Student: I have a nanobody of 121 residues and a target called OsmC family protein, possibly just one domain of it. Both chains are numbered sequentially along the sequence shown.
Target sequence: MRSDPVTTSGSASPPLSGAVGAAHPVRAVHRGGDRFDINVRGHIIRTDQPASDGGEDTGPTPTELFVASLTGCVAFYVRRYLERHGLPTDGLAVEAEFAMGSRPARVARIEVRITVPAGVPVERRGPLLAVASHCTVHNSLTSAPDVSVAFAGGLGH
Starting nanobody: QVQLVESGGGLVQAGGSLRLSCAASGFTFGIDLMAWYRQAPGKEREWVAAIKVVTNKRRYADSVKGRFTISRDNAKNTVYLQMNSLKPEDTAVYYCNVKVKLGDYESIDYWGQGTQVTVSA

Modelled complex:
């Protein structure tokens, strides 16, 4: 992982997306009840709540989507490693389980399990775990992003 | 102090009906969802039906759709479960649940002590 490309502006903060790139928008739009459609580069992801919690069960909850993003990110990095080394990818699967903590309510633990494709030598297991543990989503958990929340368009003025 | 008092359980023959009720007291206008769950011997507790307090929207588990009806008396903070066309597999302890949603995967759940429903063949 590389540090910032150049830290020449010690007196001024870079733009929101950082000095090295533009902001990447994600937009959630309410669709009634607990349903939201989330637009990312023109792709739609539905979130909802289970029926037992009063939702319509038309999609995962936001918390489930959070864990799903890690699961998919691990899968992406493992698949890329296999491809780059000319190794089989058919049968690759990544599963995760999570548990909630309290004070505050949060995802407190995520256990990820990788099903390695047949024909991948056992000596690849160490390097595979290494790439899985340093995927972009995992890095964003261990080096938390700076998060701010504000109203759009000056709500209240 | 919060209390949930269930009633209406009993023994009934297959094809029969029962009406469960649950009186909720000690709550203010903070309740989001009232629900029924059940637990058969040796099985996990499973959700049966729910009603949203503000909208009165009702939801049912697939196993009870068309046979059970959840309803609510707003004035008494009481939730009912009308169970028709009962089957032996409906035999369980039925629990009243009141939920105050604080967020995604975060709620305060209140449980009654349960009322036994036994459906004989």
């Amino acid at each position: 992982m590389r540090s910032d490309p150049v830290t020449t502006s010690g007196s001024a903060s870079p733009p929101l997306s950082g000095a090295v790139g533009a902001a990447h928008p994600v937009r959630a739009v309410h669709r009634g009840g607990d349903r939201f459609d989330i637009n990312v580069r023109g792709h739609i992801i539905r979130t909802d709540q289970p029926a037992s919690d009063g939702g319509e069960d038309t999609g995962p909850t936001p918390t489930e989507l959070f864990v799903a993003s890690l699961t998919g990110c691990v899968a992406f990095y493992v698949r890329r490693y296999l491809e780059r080394h000319g190794l089989p990818t058919d049968g690759l699967a990544v599963e995760a389980e999570f548990a909630m903590g309290s004070r505050p309510a949060r995802v407190a633990r995520i256990e990820v399990r990788i099903t390695v494709p047949a024909g991948v030598p056992v000596e690849r297991r160490g390097p595979l775990l290494a790439v899985a543990s340093h995927c972009t989503v995992h890095n964003s958990l261990t080096s938390a992003p700076d998060v701010s929340v504000a109203f759009a368009g000056g709500l209240g003025h | 102090q919060v209390q949930l008092v269930e009633s209406g359980g009993g023994l009934v023959q297959a094809g029969g009906s029962l009406r469960l009720s649950c009186a909720a007291s000690g709550f203010t206008f903070g309740i989001d969802l009232m629900a029924w769950y059940r637990q058969a011997p040796g099985k996990e507790r499973e959700w049966v039906a729910a009603i949203k307090v503000v909208t009165n929207k009702r939801r049912y588990a697939d196993s009870v759709k068309g046979r059970f009806t959840i309803s609510r008396d707003n004035a008494k903070n009481t939730v009912y479960l009308q169970m028709n066309s009962l089957k032996p597999e409906d035999t369980a302890v039925y629990y009243c649940n009141v939920k105050v949603k604080l967020g995604d995967y975060e709620s305060i759940d209140y449980w009654g002590q349960g009322t036994q429903v036994t459906v004989s063949a």
How does this starting design sit on the target?

Tutor: Mostly through CDR3. The binder's D104 hydrogen-bonds to the target's T61 and T63, including the backbone of T63, and packs against P62 and T63. Next to it, Y105 lies against T61, T63, E64, F98 and M100, and also hydrogen-bonds to E64. E106 touches A105 of the target. Two CDR3 lysines, K99 and K101, form salt bridges with the target's D53. Around them, L33 in CDR1 packs on D53 and G54, K52 in CDR2 on G54, R59 in CDR2 on A51, and the framework residue W47 on A51 and S52. So the target offers a threonine-rich loop, a helix start around P62 to E64, two strand residues, and a loop with an acidic residue at D53.

Student: Is any of this measured?

Tutor: No. The structures and the binding effects alike come from computation, not from experiment, so whether any of these designs really binds is unknown.

Student: Then start with D104. What does the D104Q variant do?

Tutor: Predicted binding is strongly reduced, so the baseline stays as it is. In the baseline, D104 bonds to both threonines and packs on P62 and T63. With Q104 the model no longer settles on a trustworthy placement, so there are no new contacts to read. Glutamine is longer and uncharged, and probably can't take over the role of the short, acidic side chain.

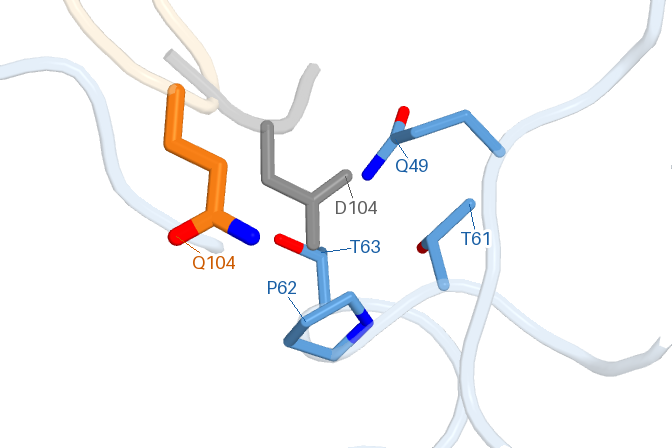
D104Q laid onto the earlier design's pose, with the old side chain gray, the new one orange and the target's Q49, T61, P62 and T63 blue. These views use one predicted model apiece and draw its polar contacts as dashes; the discussion ignores those that don't recur across predictions.

Student: On that same baseline, what about L33V+K101F+D104R?

Tutor: This variant ranks far lower, and the baseline is kept. L33 had packed on D53 and G54, K101 had paired with D53, and D104 had held the threonines. None of the three replacements has a reliably modelled position. K101F gives up a positive charge facing D53, and D104R reverses a charge, which may both hurt, but the three substitutions came together and their shares can't be separated.

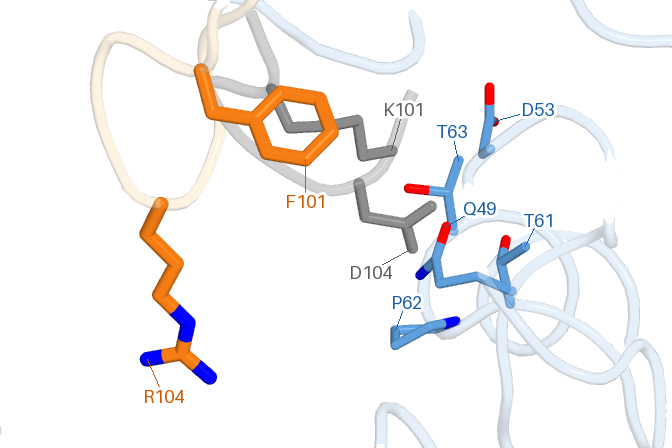
K101F and D104R laid onto the earlier design's pose, near the target's Q49, D53, T61, P62 and T63.

Student: And K52H+D104T+Y105H, still on the starting design?

Tutor: It is predicted to weaken binding severely, so nothing carries forward. The baseline has K52 against G54, D104 on T61, P62 and T63, and Y105 across T61, T63, E64, F98 and M100. The prediction gives no dependable arrangement for the new side chains. Threonine lacks aspartate's charge and histidine is smaller than tyrosine, so the centre of CDR3 may simply have lost too much at once; which substitution matters most is left open.

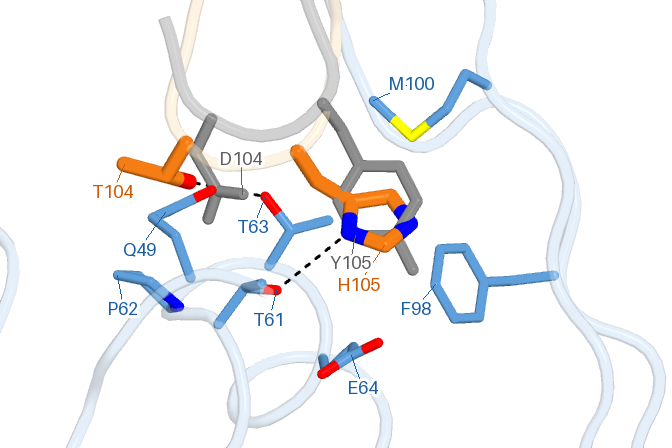
D104T and Y105H in CDR3, beside the target's Q49, T61, P62, T63, E64, F98 and M100.

Student: Now a single substitution in CDR1: L33Y. More surface to pack on D53 and G54?

Tutor: The larger ring is expected to reduce affinity by a wide margin, and L33 stays. Leucine sits against D53 and G54 in the baseline, whereas Y33 leaves the model without a convincing pose. The likely reason is size: the space beside that loop seems too tight for a tyrosine.

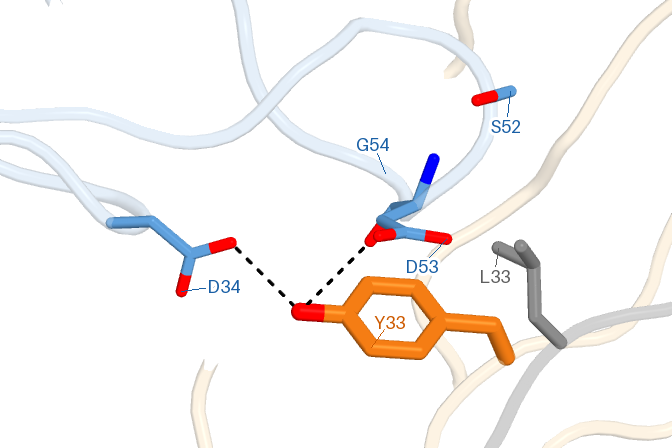
L33Y in CDR1, facing the target's D34, S52, D53 and G54.

Student: Y105L next. Leucine is greasy too, so can it stand in for the tyrosine?

Tutor: Not fully: predicted binding is reduced, though less drastically than in the variants so far, and the baseline stands. L105 still packs on all five target residues that Y105 touched, namely T61, T63, E64, F98 and M100. What it can't keep is the hydrogen bond to E64, because leucine has no polar group to offer. That loss is a plausible cause, but K99 also loses its salt bridge with D53, while R59 gains packing on G54 and G55.

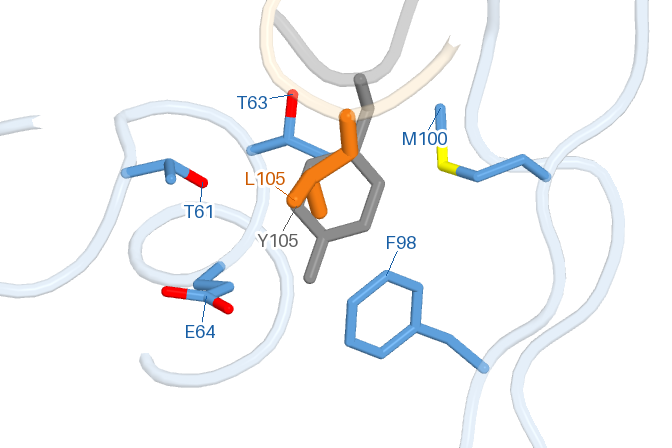
Y105L in CDR3, against the target's T61, T63, E64, F98 and M100.

Student: K101Y, then. It removes one of the two lysines facing D53.

Tutor: Predicted binding is essentially unchanged, so the substitution isn't adopted. K101 makes a salt bridge with D53; Y101 packs on that same residue and hydrogen-bonds to its backbone. The new contacts may roughly make up for the lost charge pairing, which suggests that lysine isn't strictly needed here.

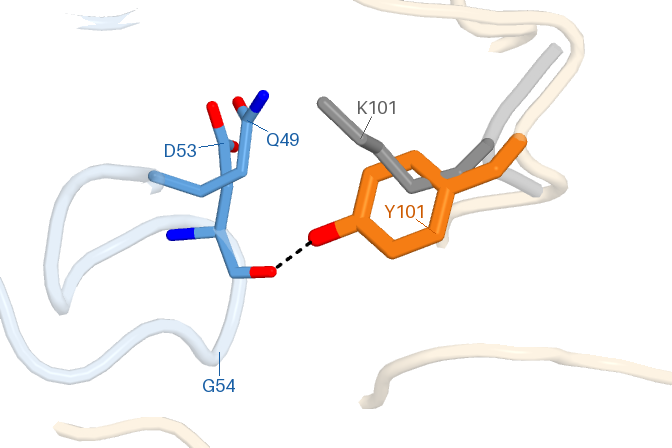
K101Y in CDR3, near the target's Q49, D53 and G54.

Student: What about a set of close relatives, D104E+Y105F+E106D, on the unchanged baseline?

Tutor: It ranks lower, a plain loss, and is dropped. Before the change, D104 holds the threonines, Y105 packs broadly and bonds to E64, and E106 touches A105. Afterwards none of the three can be placed with confidence. Glutamate keeps the charge but is longer, and phenylalanine keeps the ring but lacks the hydroxyl, so small differences may matter here. The variant can't say which one counts most.

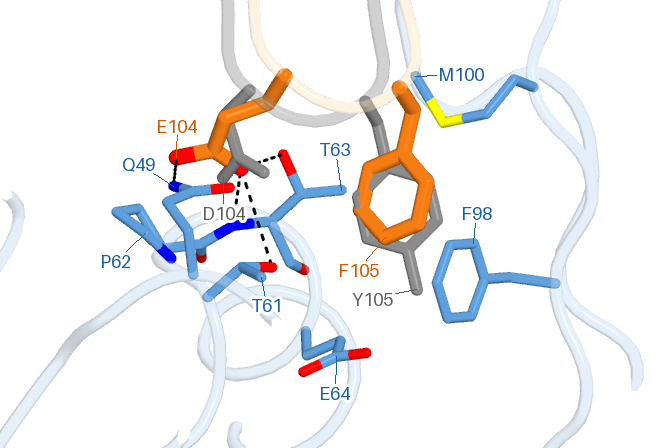
D104E and Y105F in CDR3, beside the target's Q49, T61, P62, T63, E64, F98 and M100.

Student: Try D104I, one substitution that swaps the acid for a hydrophobic side chain.

Tutor: That is predicted to be very harmful, and D104 remains. The aspartate's hydrogen bonds to T61 and T63 need a polar partner, and isoleucine has none in its side chain. This probably explains much of the drop, although the model offers no secure pose in which to check what I104 does.

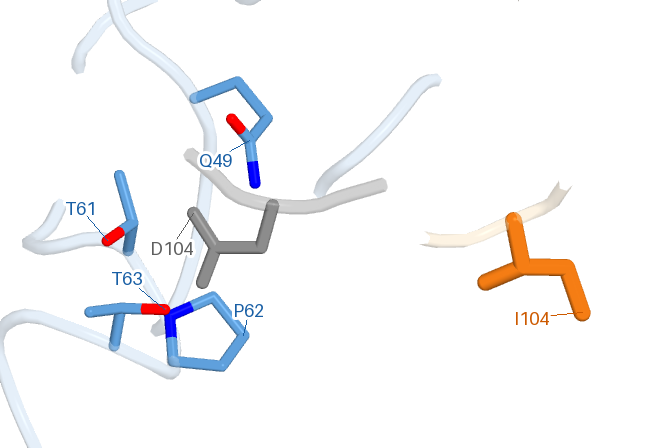
D104I laid onto the earlier design's pose, near the target's Q49, T61, P62 and T63.

Student: And R59K+Y105F, with the starting design still the baseline?

Tutor: Expected affinity falls heavily, so both original residues stay. R59 packs on A51, and Y105 combines its packing with the bond to E64. Neither K59 nor F105 gets a believable position. Phenylalanine can't make the tyrosine's hydroxyl contact, which may contribute, but the lysine arrives at the same time and the blame can't be divided.

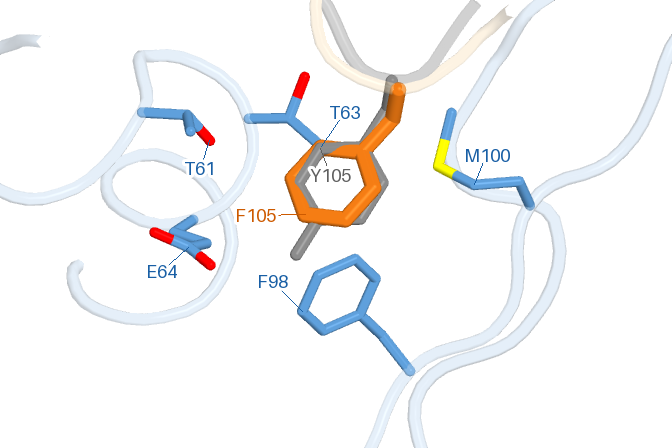
Y105F in CDR3, against the target's T61, T63, E64, F98 and M100.

Student: Next is L33I+K57V+E106N, which touches CDR1, CDR2 and CDR3 together.

Tutor: This variant is predicted to strengthen binding, and all three substitutions enter the baseline. I33 still packs on D53 but no longer on G54. K57 had no steady target contact, and V57 only grazes G54. N106 keeps the packing on A105 that E106 had. Meanwhile R59, itself unchanged, now also packs on G54 and G55. That wider arginine contact may be part of the gain, but no single substitution can be credited.

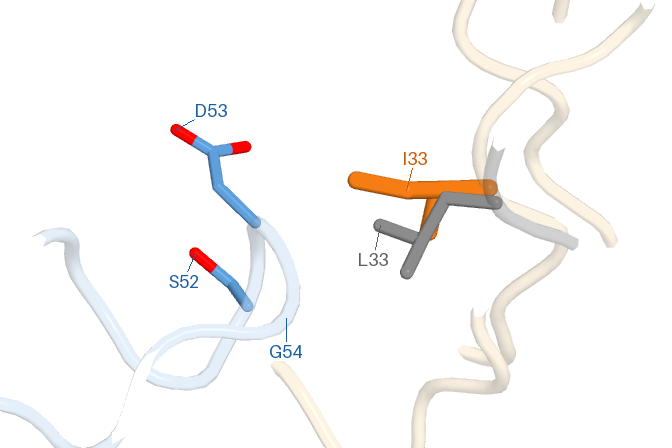
L33I in CDR1, facing the target's S52, D53 and G54.

Student: With that new baseline, what happens in R59H+K99I?

Tutor: Predicted binding drops sharply, and the baseline is untouched. By now R59 packs on A51, G54 and G55 and hydrogen-bonds to the backbone of G55, while K99 packs on D53 and forms a salt bridge with it. The replacements have no pose worth interpreting. Isoleucine can't pair with an acid, and histidine is shorter than arginine, so both ends of the pair may suffer; the prediction doesn't separate them.

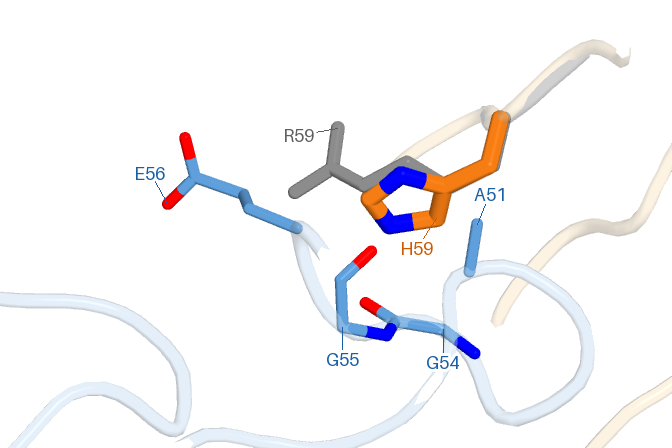
R59H laid onto the earlier design's pose, near the target's A51, G54, G55 and E56.

Student: L102G sits in CDR3 but at a residue without a steady target contact. Does it matter?

Tutor: It does: the variant ranks higher, and G102 joins the baseline. Neither L102 nor G102 steadily touches the target, so any effect must be indirect. D104 gains a hydrogen bond from its own backbone to Q49, while K101 loses its salt bridge with D53 and Y105 its packing on T61. Glycine is the most flexible residue, so the loop may resettle more easily, but these mixed contact changes don't settle the cause.

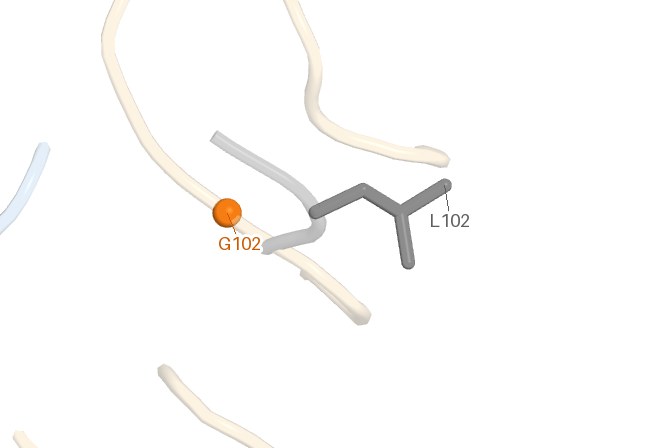
L102G in CDR3, with the old binder laid onto the new pose and no target residue close enough to be drawn.

Student: From there, I33P+V57I+D104N?

Tutor: It is predicted to be strongly harmful, so I33, V57 and D104 all stay. I33 had packed on D53, V57 had brushed G54, and D104 had bonded to Q49, T61 and T63. The model can't commit to a position for any replacement. Asparagine is close to aspartate in size but carries no charge, which hints that the charge itself helps; proline, which restricts the backbone, could equally be responsible.

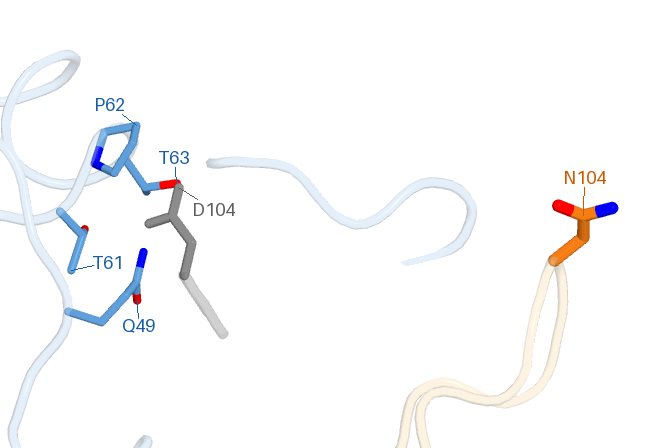
D104N laid onto the earlier design's pose, beside the target's Q49, T61, P62 and T63.

Student: Now two CDR1 positions, G30S+D32S, on the baseline that carries I33, V57, G102 and N106.

Tutor: Predicted binding is improved, and both serines are carried forward. Neither position has a steady target contact before or after, and no contact elsewhere is seen to change. The contacts therefore don't explain this result, nor do they show whether one serine or both account for it.

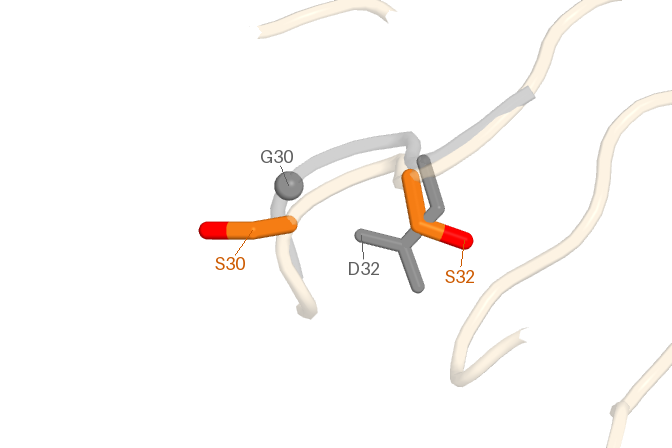
G30S and D32S in CDR1, with no target residue close enough to be drawn.

Student: What if R59L+K99L replaces both of those basic residues with leucine?

Tutor: Such a variant is expected to bind far more weakly, and the baseline holds. R59 now packs on A51, G54 and G55 and hydrogen-bonds to the backbone of both glycines; K99 has its salt bridge with D53. With the leucines, no placement is clear enough to trust. Leucine can make neither the polar contacts nor the charge pairing, a likely reason for the fall, though the two losses come as a pair.

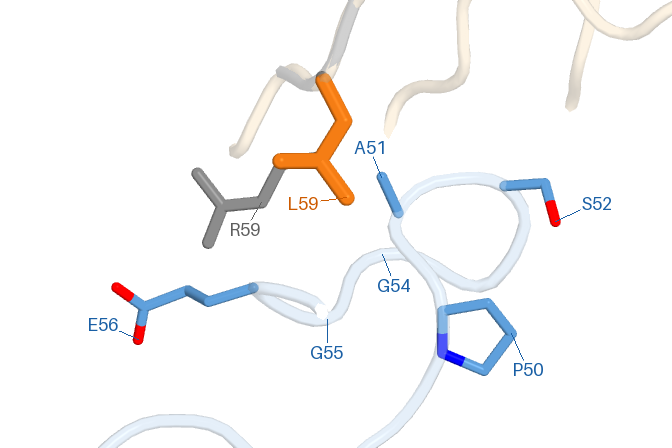
R59L laid onto the earlier design's pose, near the target's P50, A51, S52, G54, G55 and E56.

Student: And V57I+Y105G?

Tutor: Predicted affinity is greatly reduced, so the baseline keeps V57 and Y105. I57 grazes G54 just as V57 did. Y105, however, had packed on T63, E64, F98 and M100 and bonded to E64, and G105 manages only a faint touch on M100. A new hydrogen bond from the backbone of D104 to T63 doesn't rescue it. The missing side chain is the likelier cause, although V57I isn't tested alone.

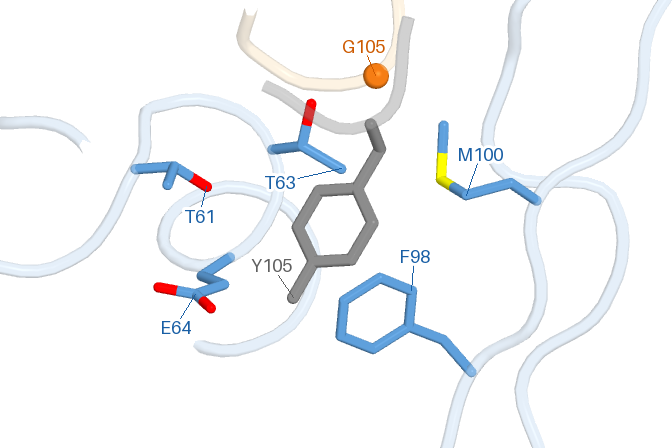
Y105G in CDR3, against the target's T61, T63, E64, F98 and M100.

Student: So which design ends up on top?

Tutor: The baseline that came out of G30S+D32S, which also carries L33I, K57V, L102G and E106N. It ranks far higher than the starting design, and its interface is predicted with confidence. In it, K52 packs on G54 and forms a salt bridge with the target's D34.
Final nanobody: QVQLVESGGGLVQAGGSLRLSCAASGFTFSISIMAWYRQAPGKEREWVAAIKVVTNVRRYADSVKGRFTISRDNAKNTVYLQMNSLKPEDTAVYYCNVKVKGGDYNSIDYWGQGTQVTVSA

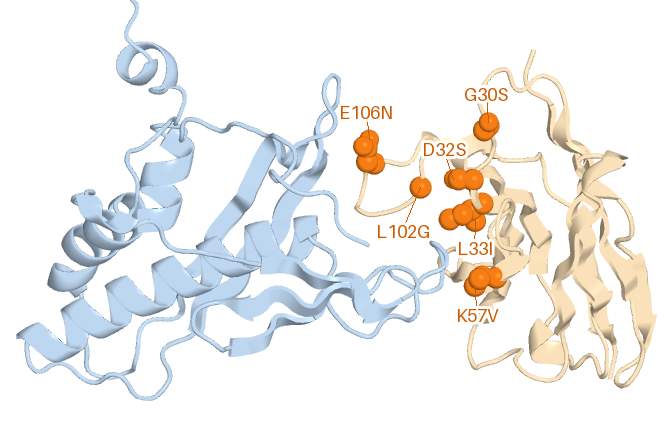
The whole final complex, with the target pale blue, the binder pale orange, and the side chains that differ from the start shown as orange spheres.

Student: What does this target want from a binder, then?

Tutor: The predictions favor a short acid at 104, facing T61, P62 and T63. Glutamine and isoleucine each fail there alone, and arginine, threonine, glutamate and asparagine all sit in losing combinations. At 105 they favor tyrosine, which pairs a broad packing surface over T63, E64, F98 and M100 with a polar bond to E64. Leucine alone keeps the packing and still loses ground, and the variants with histidine, phenylalanine or glycine lose too.

Student: And around D53 and the glycines?

Tutor: Keep a positive charge at 99 for D53 and an arginine at 59 for A51, G54 and G55. That advice is less certain, because 99 was only ever changed together with 59, and 59 never alone. Position 101 is more tolerant, since tyrosine does about as well as lysine. At 33, a modest aliphatic side chain looks suitable: isoleucine belongs to an improved combination, while tyrosine alone is strongly disfavored. Asparagine at 106 is acceptable against A105, and K52 is worth keeping for G54 and D34, though it was only tested in a group.

Student: What should I avoid, and what should I still explore?

Tutor: Avoid trading the polar or charged groups at 104, 105, 59 and 99 for purely greasy ones, and avoid bulk at 33. Do explore positions that don't touch the target: glycine at 102 helps by itself in the predictions, and the serines at 30 and 32 help as a pair, even though the contacts don't say why.